Mutations in a minibinder against a tetratricopeptide repeat protein

The target was a tetratricopeptide repeat protein from an uncultured Campylobacter sp., possibly a single domain of it. Its site was mostly helical and mixed tyrosines and aliphatic side chains with polar ones.

Target sequence: MKKKCNDGDVGSCGFLGALYNDGEKIQKDISKAILYYDKACNGGHELSCGLLSDMYQAGKGVKMDITKAAVYYKKGCDLNSLLSCSNFANFNYYIANDKKKATEYYKKACDLGKNKKMPLL

Starting 69-residue minibinder: KLSREKIEKIIKENIAITREIAKASGNEKVAKLLIENQKRFIKFLLNIMKKQGLEPFTPEELKKIEKEA

In silico complex, binder last:
């Protein structure tokens, strides 16, 4: 699994992130969970971007950090996640006070919603 | 930084925007995902209230805000 992740298998990276996050089969290690989720997300694994953004938004296992959550919302939105686009728009509208950028990303979320192919849940 | 009043307005606006995106999708599965996402965003806002020393909205207050949205 670790070797596959190092060789660019983003699914293996996401799985390692999950293993370290839940701690059922190996010792829980949130720092390593973040490391592998981040690698997976940057490699195009949409689900790992979503998991990281949720962790930082909720402060689950990490200190709540909406700015870091927004970084992963943007990356997930670039991978055509409707929910990530909506959350990035929310961040820009309500937190960053950038109404123009928020409108842009709400529009993208609407367009993705009209697409019958949904990104991963 | 954010007043209780401002956060209430944000919740109302987010409910309205969520309805618009769900309507545009025409898809019940998308609508359900958007509602769950809205609940997570509201939970995040309640956390912000706590960190600012504000009394978070109660479930009763949230139901009233949802009705008014």
């Amino acid at each position: 699994m670790k070797k596959k992740c190092n060789d660019g298998d983003v699914g293996s990276c996401g799985f390692l992130g999950a293993l370290y996050n839940d701690g059922e089969k190996i010792q829980k290690d949130i720092s390593k969970a973040i490391l592998y989720y981040d690698k997976a997300c940057n490699g195009g694994h949409e689900l790992s971007c979503g998991l990281l953004s949720d962790m930082y938004q909720a402060g689950k296992g990490v200190k709540m950090d909406i700015t870091k959550a927004a970084v992963y919302y943007k990356k997930g939105c670039d991978l055509n996640s409707l929910l990530s686009c909506s959350n990035f728009a929310n961040f820009n509208y309500y937190i960053a006070n950038d109404k123009k950028k928020a409108t842009e990303y709400y529009k993208k979320a609407c367009d993705l919603g009209k697409n019958k192919k949904m990104p991963l849940l | 930084k954010l007043s209780r009043e401002k956060i209430e307005k944000i919740i109302k606006e987010n409910i309205a925007i969520t309805r618009e995106i769900a309507k545009a999708s025409g898809n019940e599965k998308v609508a359900k995902l958007l509602i769950e996402n809205q609940k997570r965003f509201i939970k995040f806002l309640l956390n912000i209230m706590k960190k600012q020393g504000l009394e978070p909205f109660t479930p009763e207050e949230l139901k009233k805000i949802e009705k008014e949205a």

The binder's first helix lay against target Asn90, Tyr94 and the stretch from Tyr106 to Gly113. Its second crossed target Leu82, Leu83 and Asn87 and reached Gln57, Met64 and Ile66. All complexes were modelled, and the binding outcomes were predicted from them rather than measured. Each trial mutated the best binder so far, called the working design, and was compared with it.

(1) p.Ile21Met with p.Arg40Lys: predicted to be a better binder. In the first helix, Met21 kept isoleucine's packing on target Ala109 and Cys110, though not Tyr106. In the second, Arg40 had only grazed the target, whereas Lys40 formed a salt bridge with target Asp54 and a backbone hydrogen bond with Gln57. These polar contacts plausibly helped, but neither mutation was tested alone. Both were carried forward.

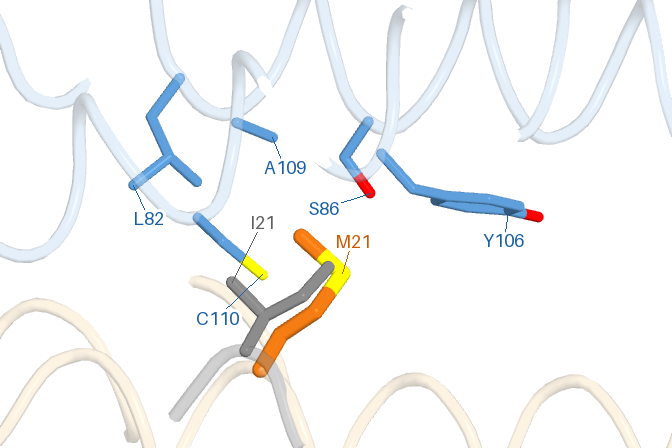
Binder p.Ile21Met, with the old side chain gray, the new one orange, and target Tyr106, Ala109 and Cys110 among the residues in blue. Only one of the repeated predictions is pictured each time, with dashes for its possible hydrogen bonds; the text goes by what most predictions agree on, which may be fewer bonds.

(2) When p.Asn14Asp and p.Met21Trp were made, predicted binding was far poorer. Binder Asn14 had hydrogen-bonded with target Asn90 and Tyr94, and Met21 had rested on target Ala109 and Cys110. The variant could not be placed reliably. A new charge at a hydrogen-bonding position or the bulky indole could have been responsible, and neither was kept.

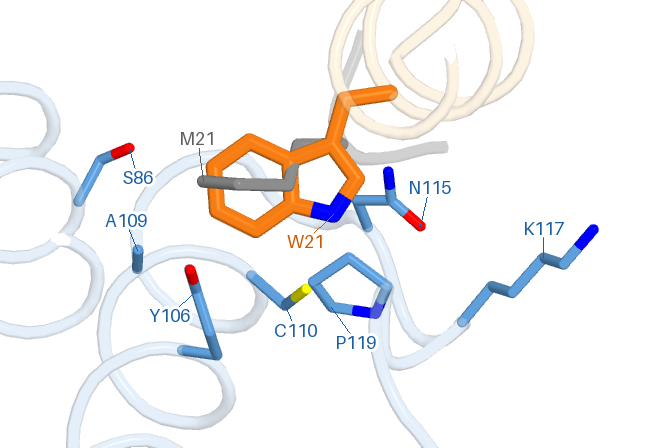
Binder p.Met21Trp with target Tyr106, Ala109 and Cys110.

(3) Against the working design, the p.Leu34Val variant lost on predicted affinity. Leu34, in the second helix, had packed against target Leu82, but valine only brushed Leu82 and Leu83, probably because it was too short. Binder Glu13 also lost target Tyr94, and binder Met21 lost target Cys110. Leucine stayed.

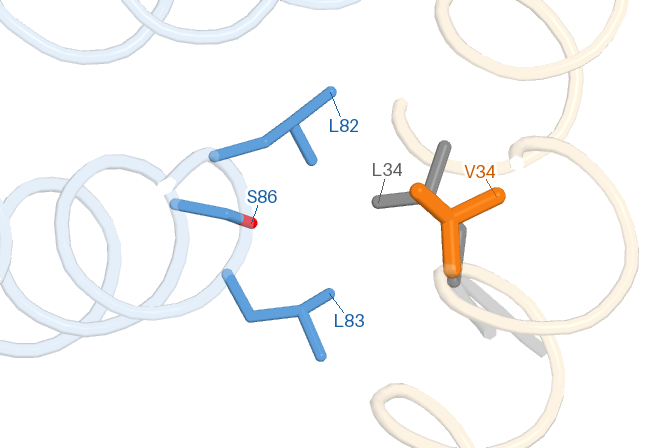
Binder p.Leu34Val with target Leu82, Leu83 and Ser86.

(4) p.Ile17Leu appeared to impair modelled binding and was dropped. Both isomers reached target Tyr106 from the first helix, but with leucine, binder Met21 lost its contact with target Cys110. Moving the side chain's branch point may have disturbed packing one helical turn away.

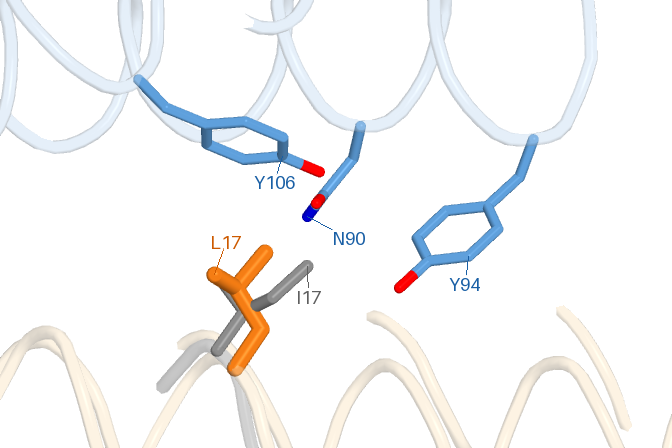
Binder p.Ile17Leu with target Asn90, Tyr94 and Tyr106.

(5) p.Leu33Gln with p.Leu34Asn versus the working design: predicted to be far weaker. The two binder leucines had covered a hydrophobic patch formed by target Leu82, Leu83 and Leu120. Polar amides presumably suited it poorly, although no dependable bound arrangement emerged to show this. Both were discarded.

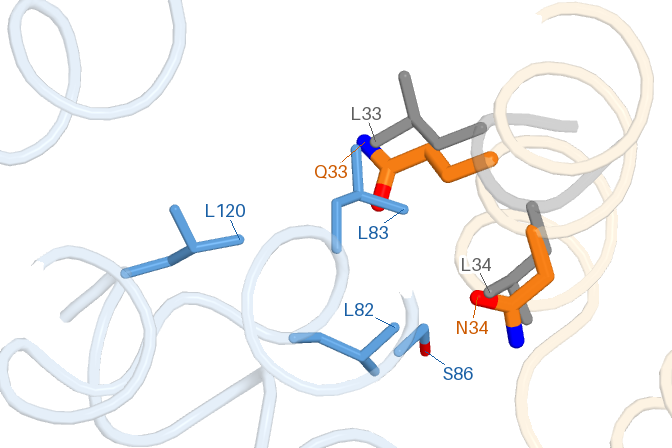
Binder p.Leu33Gln and p.Leu34Asn with target Leu82, Leu83 and Leu120.

(6) Incorporating p.Leu33Arg and p.Asn47Trp was predicted to reduce affinity sharply. In the second helix, Leu33 had contacted target Leu83 and Leu120, and Asn47 had contacted target Met64. The variant's placement was uncertain. Charge among the leucines was a plausible cost, but could not be separated from the tryptophan's bulk. Neither was retained.

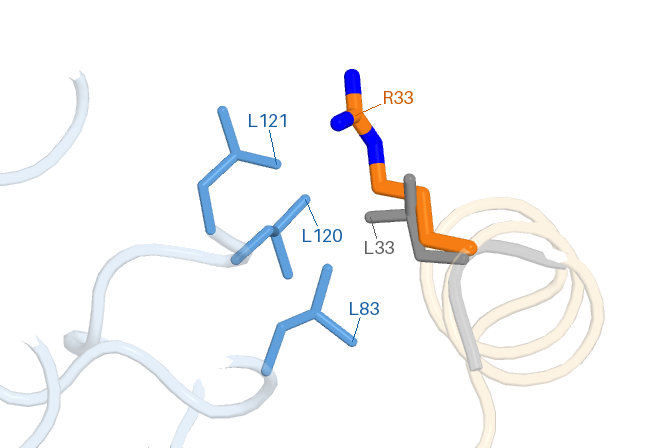
Binder p.Leu33Arg with target Leu83, Leu120 and Leu121.

(7) p.Phe44Gln: predicted to be a far worse binder. From the second helix, the phenyl ring had spanned target Gln57, Met64 and Ile66. Glutamine kept only Gln57, suggesting that the nonpolar packing on methionine and isoleucine mattered. Phenylalanine stayed.

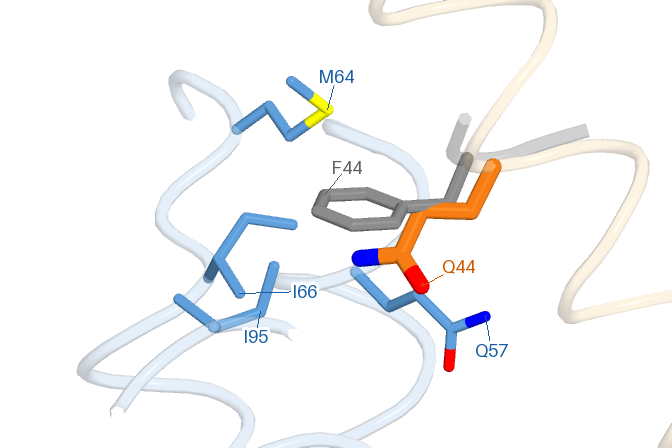
Binder p.Phe44Gln with target Gln57, Met64 and Ile66.

(8) When p.Ile17Met was made, predicted binding was comparable. Methionine lay against target Tyr106 as isoleucine had, its flexible, unbranched chain perhaps adapting where leucine's could not. The working design kept isoleucine.

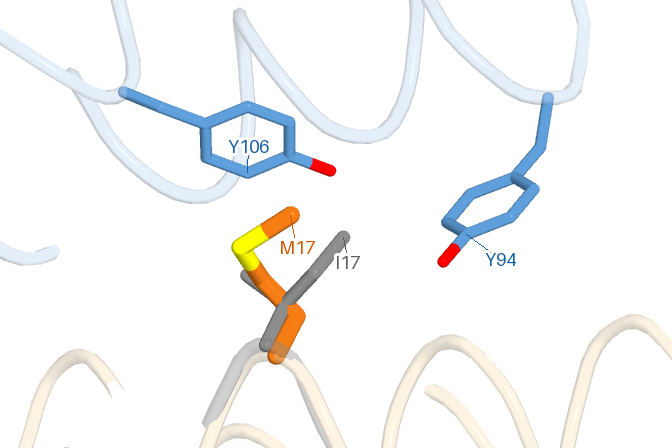
Binder p.Ile17Met with target Tyr94 and Tyr106.

(9) Against the working design, the p.Asn37Leu variant lost heavily on predicted affinity and was dropped. Asn37, in the second helix, had both touched target Leu83 and hydrogen-bonded to target Asn87. Leucine was similar in size but could not supply that bond. This probably contributed, though the variant gave no trustworthy complex to inspect.

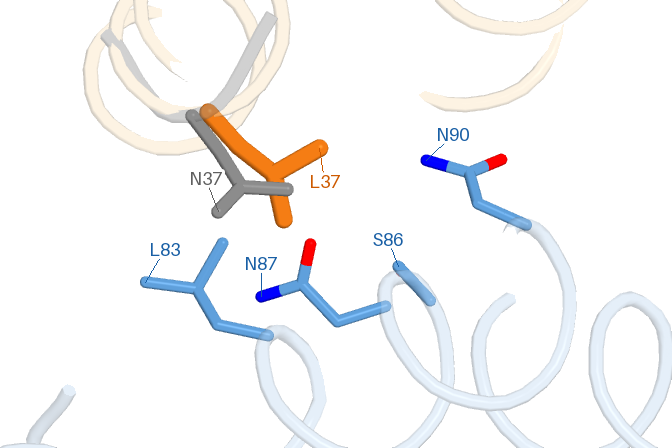
Binder p.Asn37Leu with target Leu83, Asn87 and Asn90.

(10) p.Ala24Leu with p.Phe41Gln appeared to impair modelled binding. Binder position 24 made only glancing contact with either side chain. Gln41 exchanged the ring's packing on target Asn90 and Tyr94 for hydrogen bonds to Gln57 and Asn87. Binder Glu13 gained target Tyr93, but binder Asn14 lost its bond to target Asn90. The new contacts seemingly did not repay the losses, and the pair was set aside.

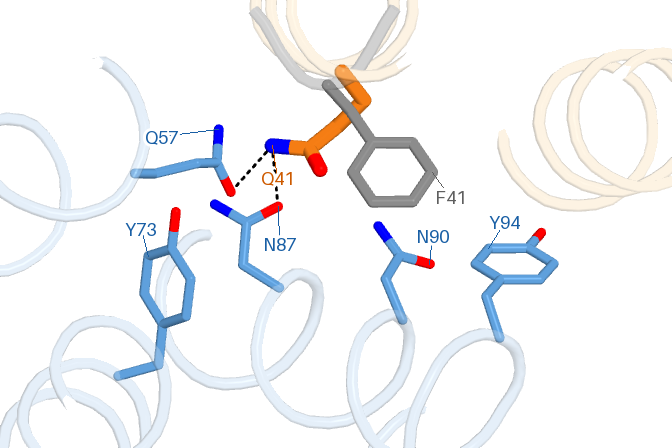
Binder p.Phe41Gln with target Gln57, Asn87, Asn90 and Tyr94.

(11) p.Leu2Phe versus the working design: predicted to be stronger. Leu2, in a loop at the binder's amino terminus, had made no lasting target contact. Phenylalanine reached target Ile95, its larger ring probably extending the buried hydrophobic surface. It joined the working design.

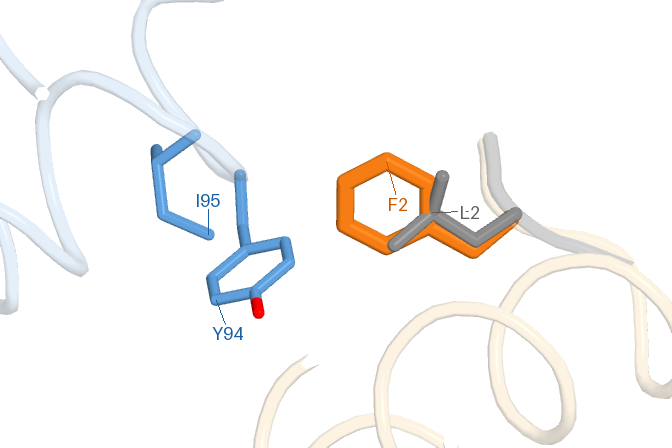
Binder p.Leu2Phe with target Tyr94 and Ile95.

(12) Incorporating p.Val30Gln was predicted to reduce affinity greatly. Val30, in the second helix, had nestled against target Leu82, Gly113 and Leu120, whereas glutamine only skimmed Leu82, Gly113 and Lys116. Binder Met21 and Leu33 also lost target Ala109 and Leu120, respectively. A longer, polar side chain apparently fitted this nonpolar spot badly, and valine stayed.

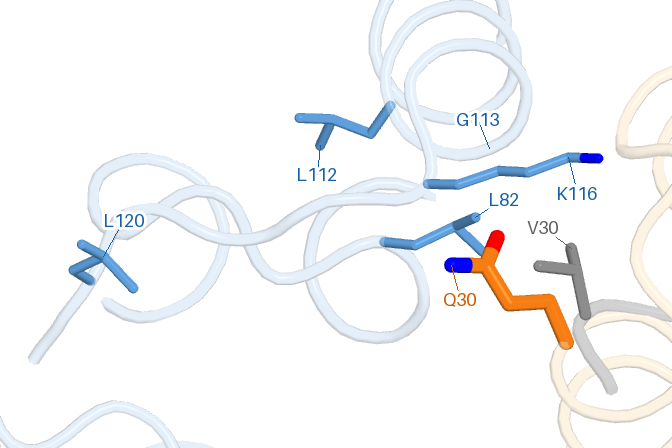
Binder p.Val30Gln with target Leu82, Gly113, Lys116 and Leu120.

(13) p.Ile17Leu with p.Phe44Tyr: predicted to be a worse binder. Binder Tyr44 preserved the ring's contacts. Binder Leu17 kept target Tyr106 but lost Tyr93, and binder Asn14 lost its packing and backbone hydrogen bond with target Tyr94. Because p.Ile17Leu had already been unfavorable alone, the hydroxyl's effect remained unresolved. Neither was kept.

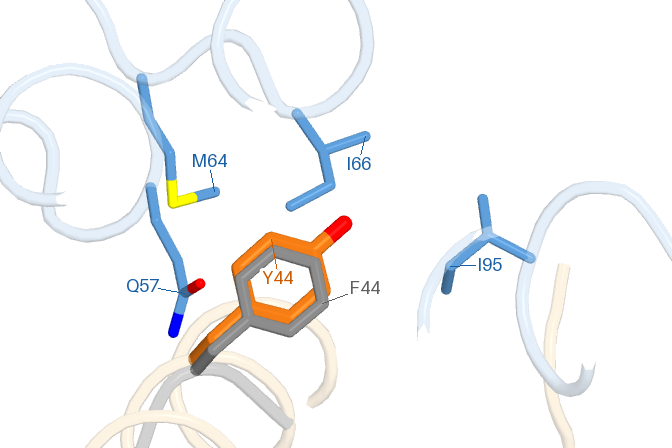
Binder p.Phe44Tyr with target Gln57, Met64 and Ile66.

(14) When p.Ile17Tyr was made, predicted binding was poorer. Tyrosine kept target Tyr106 and gained a hydrogen bond to Ser86, but lost Tyr93. Binder Asn14 lost its hydrogen bonds with target Asn90 and Tyr94, and binder Glu13 its packing on the latter. The large ring may have displaced these neighbors, and it was not adopted.

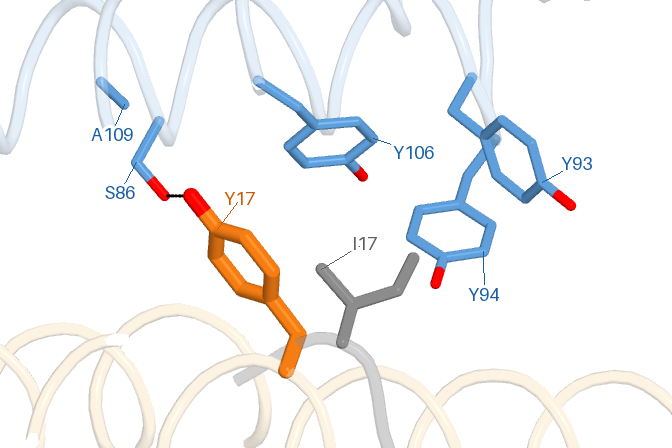
Binder p.Ile17Tyr with target Ser86, Tyr93, Tyr94 and Tyr106.

(15) Against the working design, the p.Phe44Leu variant lost on predicted affinity. Leucine still met target Gln57, Met64 and Ile66, so the contacts did not explain the result. A broad, flat ring may have covered them more fully. Phenylalanine was retained.

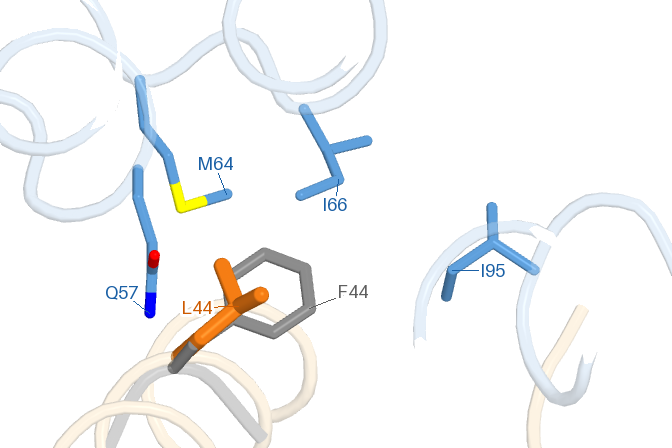
Binder p.Phe44Leu with target Gln57, Met64 and Ile66.

(16) p.Glu13Asp with p.Leu33Phe appeared to impair modelled binding severely. The shorter Asp13 still lay on target Tyr94, and the bulkier Phe33 on target Leu83 and Leu120. These unchanged partners offered no explanation, and neither mutation could be singled out. Both were discarded.

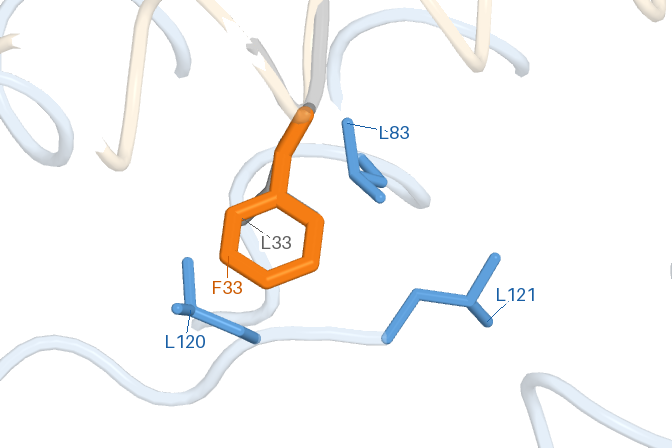
Binder p.Leu33Phe with target Leu83, Leu120 and Leu121.

(17) p.Leu34Ser versus the working design: predicted to be far weaker. Small, polar serine gave up the packing on target Leu82 and found no stable replacement. Together with the milder loss for valine, this suggested that the position needed both reach and hydrophobicity. Leucine stayed.

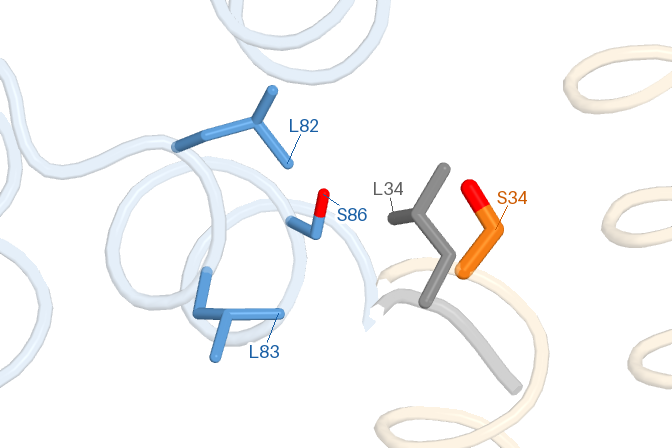
Binder p.Leu34Ser with target Leu82, Leu83 and Ser86.

(18) Incorporating p.Ser25Ile was predicted to boost affinity. Ser25, late in the first helix, had only grazed target Gly113 and Lys114. Isoleucine settled on target Cys110 and Gly113, plausibly filling space left by glycine's lack of a side chain. Although binder Met21 lost target Ala109, the mutation was carried forward.

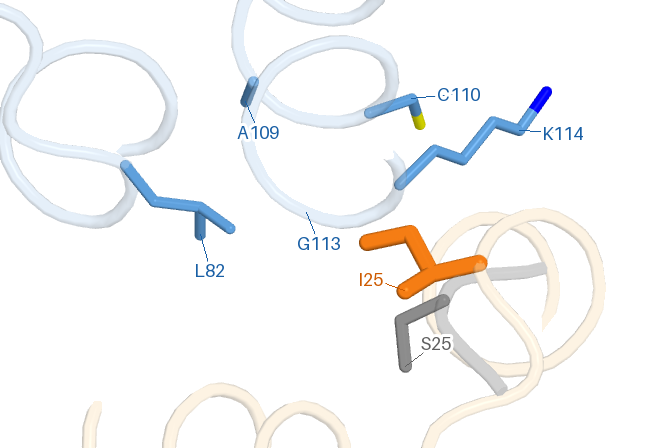
Binder p.Ser25Ile with target Cys110, Gly113 and Lys114.

(19) p.Ile35Phe with p.Ile48Leu: predicted to be a neutral change. Before and after, position 35 of the second helix made no persistent target contact, and position 48 only brushed target Met64. Both were probably too peripheral for these hydrophobic swaps to matter, and neither mutation was kept.

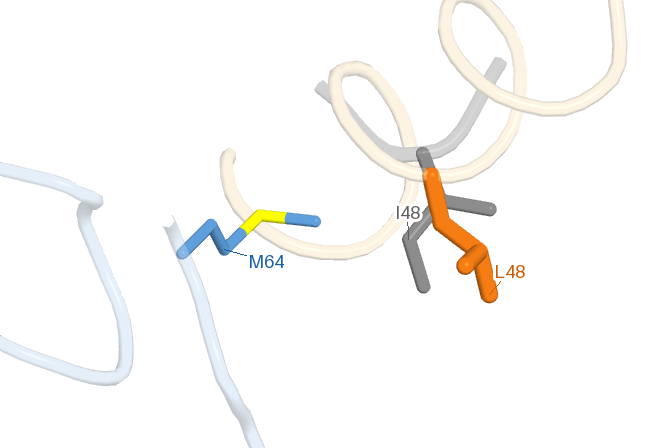
Binder p.Ile48Leu with target Met64.

The best design carried p.Leu2Phe, p.Ile21Met, p.Ser25Ile and p.Arg40Lys. It was predicted to bind far better than the starting design, and its interface was modelled with confidence.

Final sequence: KFSREKIEKIIKENIAITREMAKAIGNEKVAKLLIENQKKFIKFLLNIMKKQGLEPFTPEELKKIEKEA

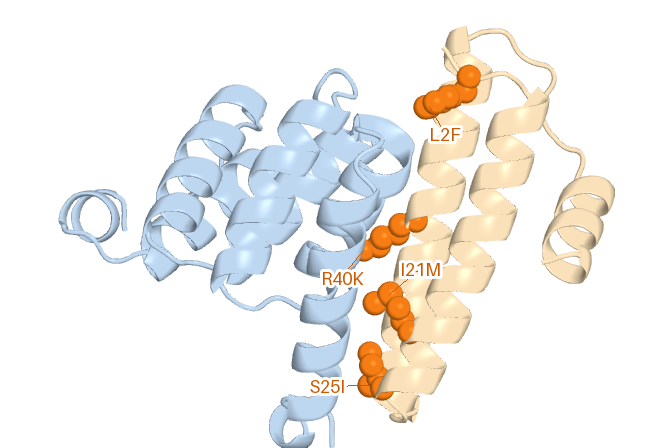
The final complex, with the target pale blue, the binder pale orange and side chains that differ from the start as orange spheres.

Against this target, the predictions favored close hydrophobic packing around a few polar anchors. On the binder's second helix, that meant compact Val30 and leucines at 33 and 34 against target Leu82, Leu83 and Leu120, Phe41 against target Tyr94, and Phe44 over target Met64 and Ile66. On the first, it meant isoleucine or methionine at 17 against target Tyr106, with Met21 and Ile25 on target Cys110. Binder Phe2 added a ring against target Ile95. The favored polar pairings were binder Asn14, Asn37 and Lys40 with target Asn90, Asn87 and Asp54, respectively. Evidence for binder positions 14, 21, 33, 40 and 41 came only from paired mutations. The predictions disfavored polar side chains at binder positions 30, 34 and 44, smaller ones at 34 and 44, leucine or tyrosine at 17, and replacing the amide at 37 with leucine.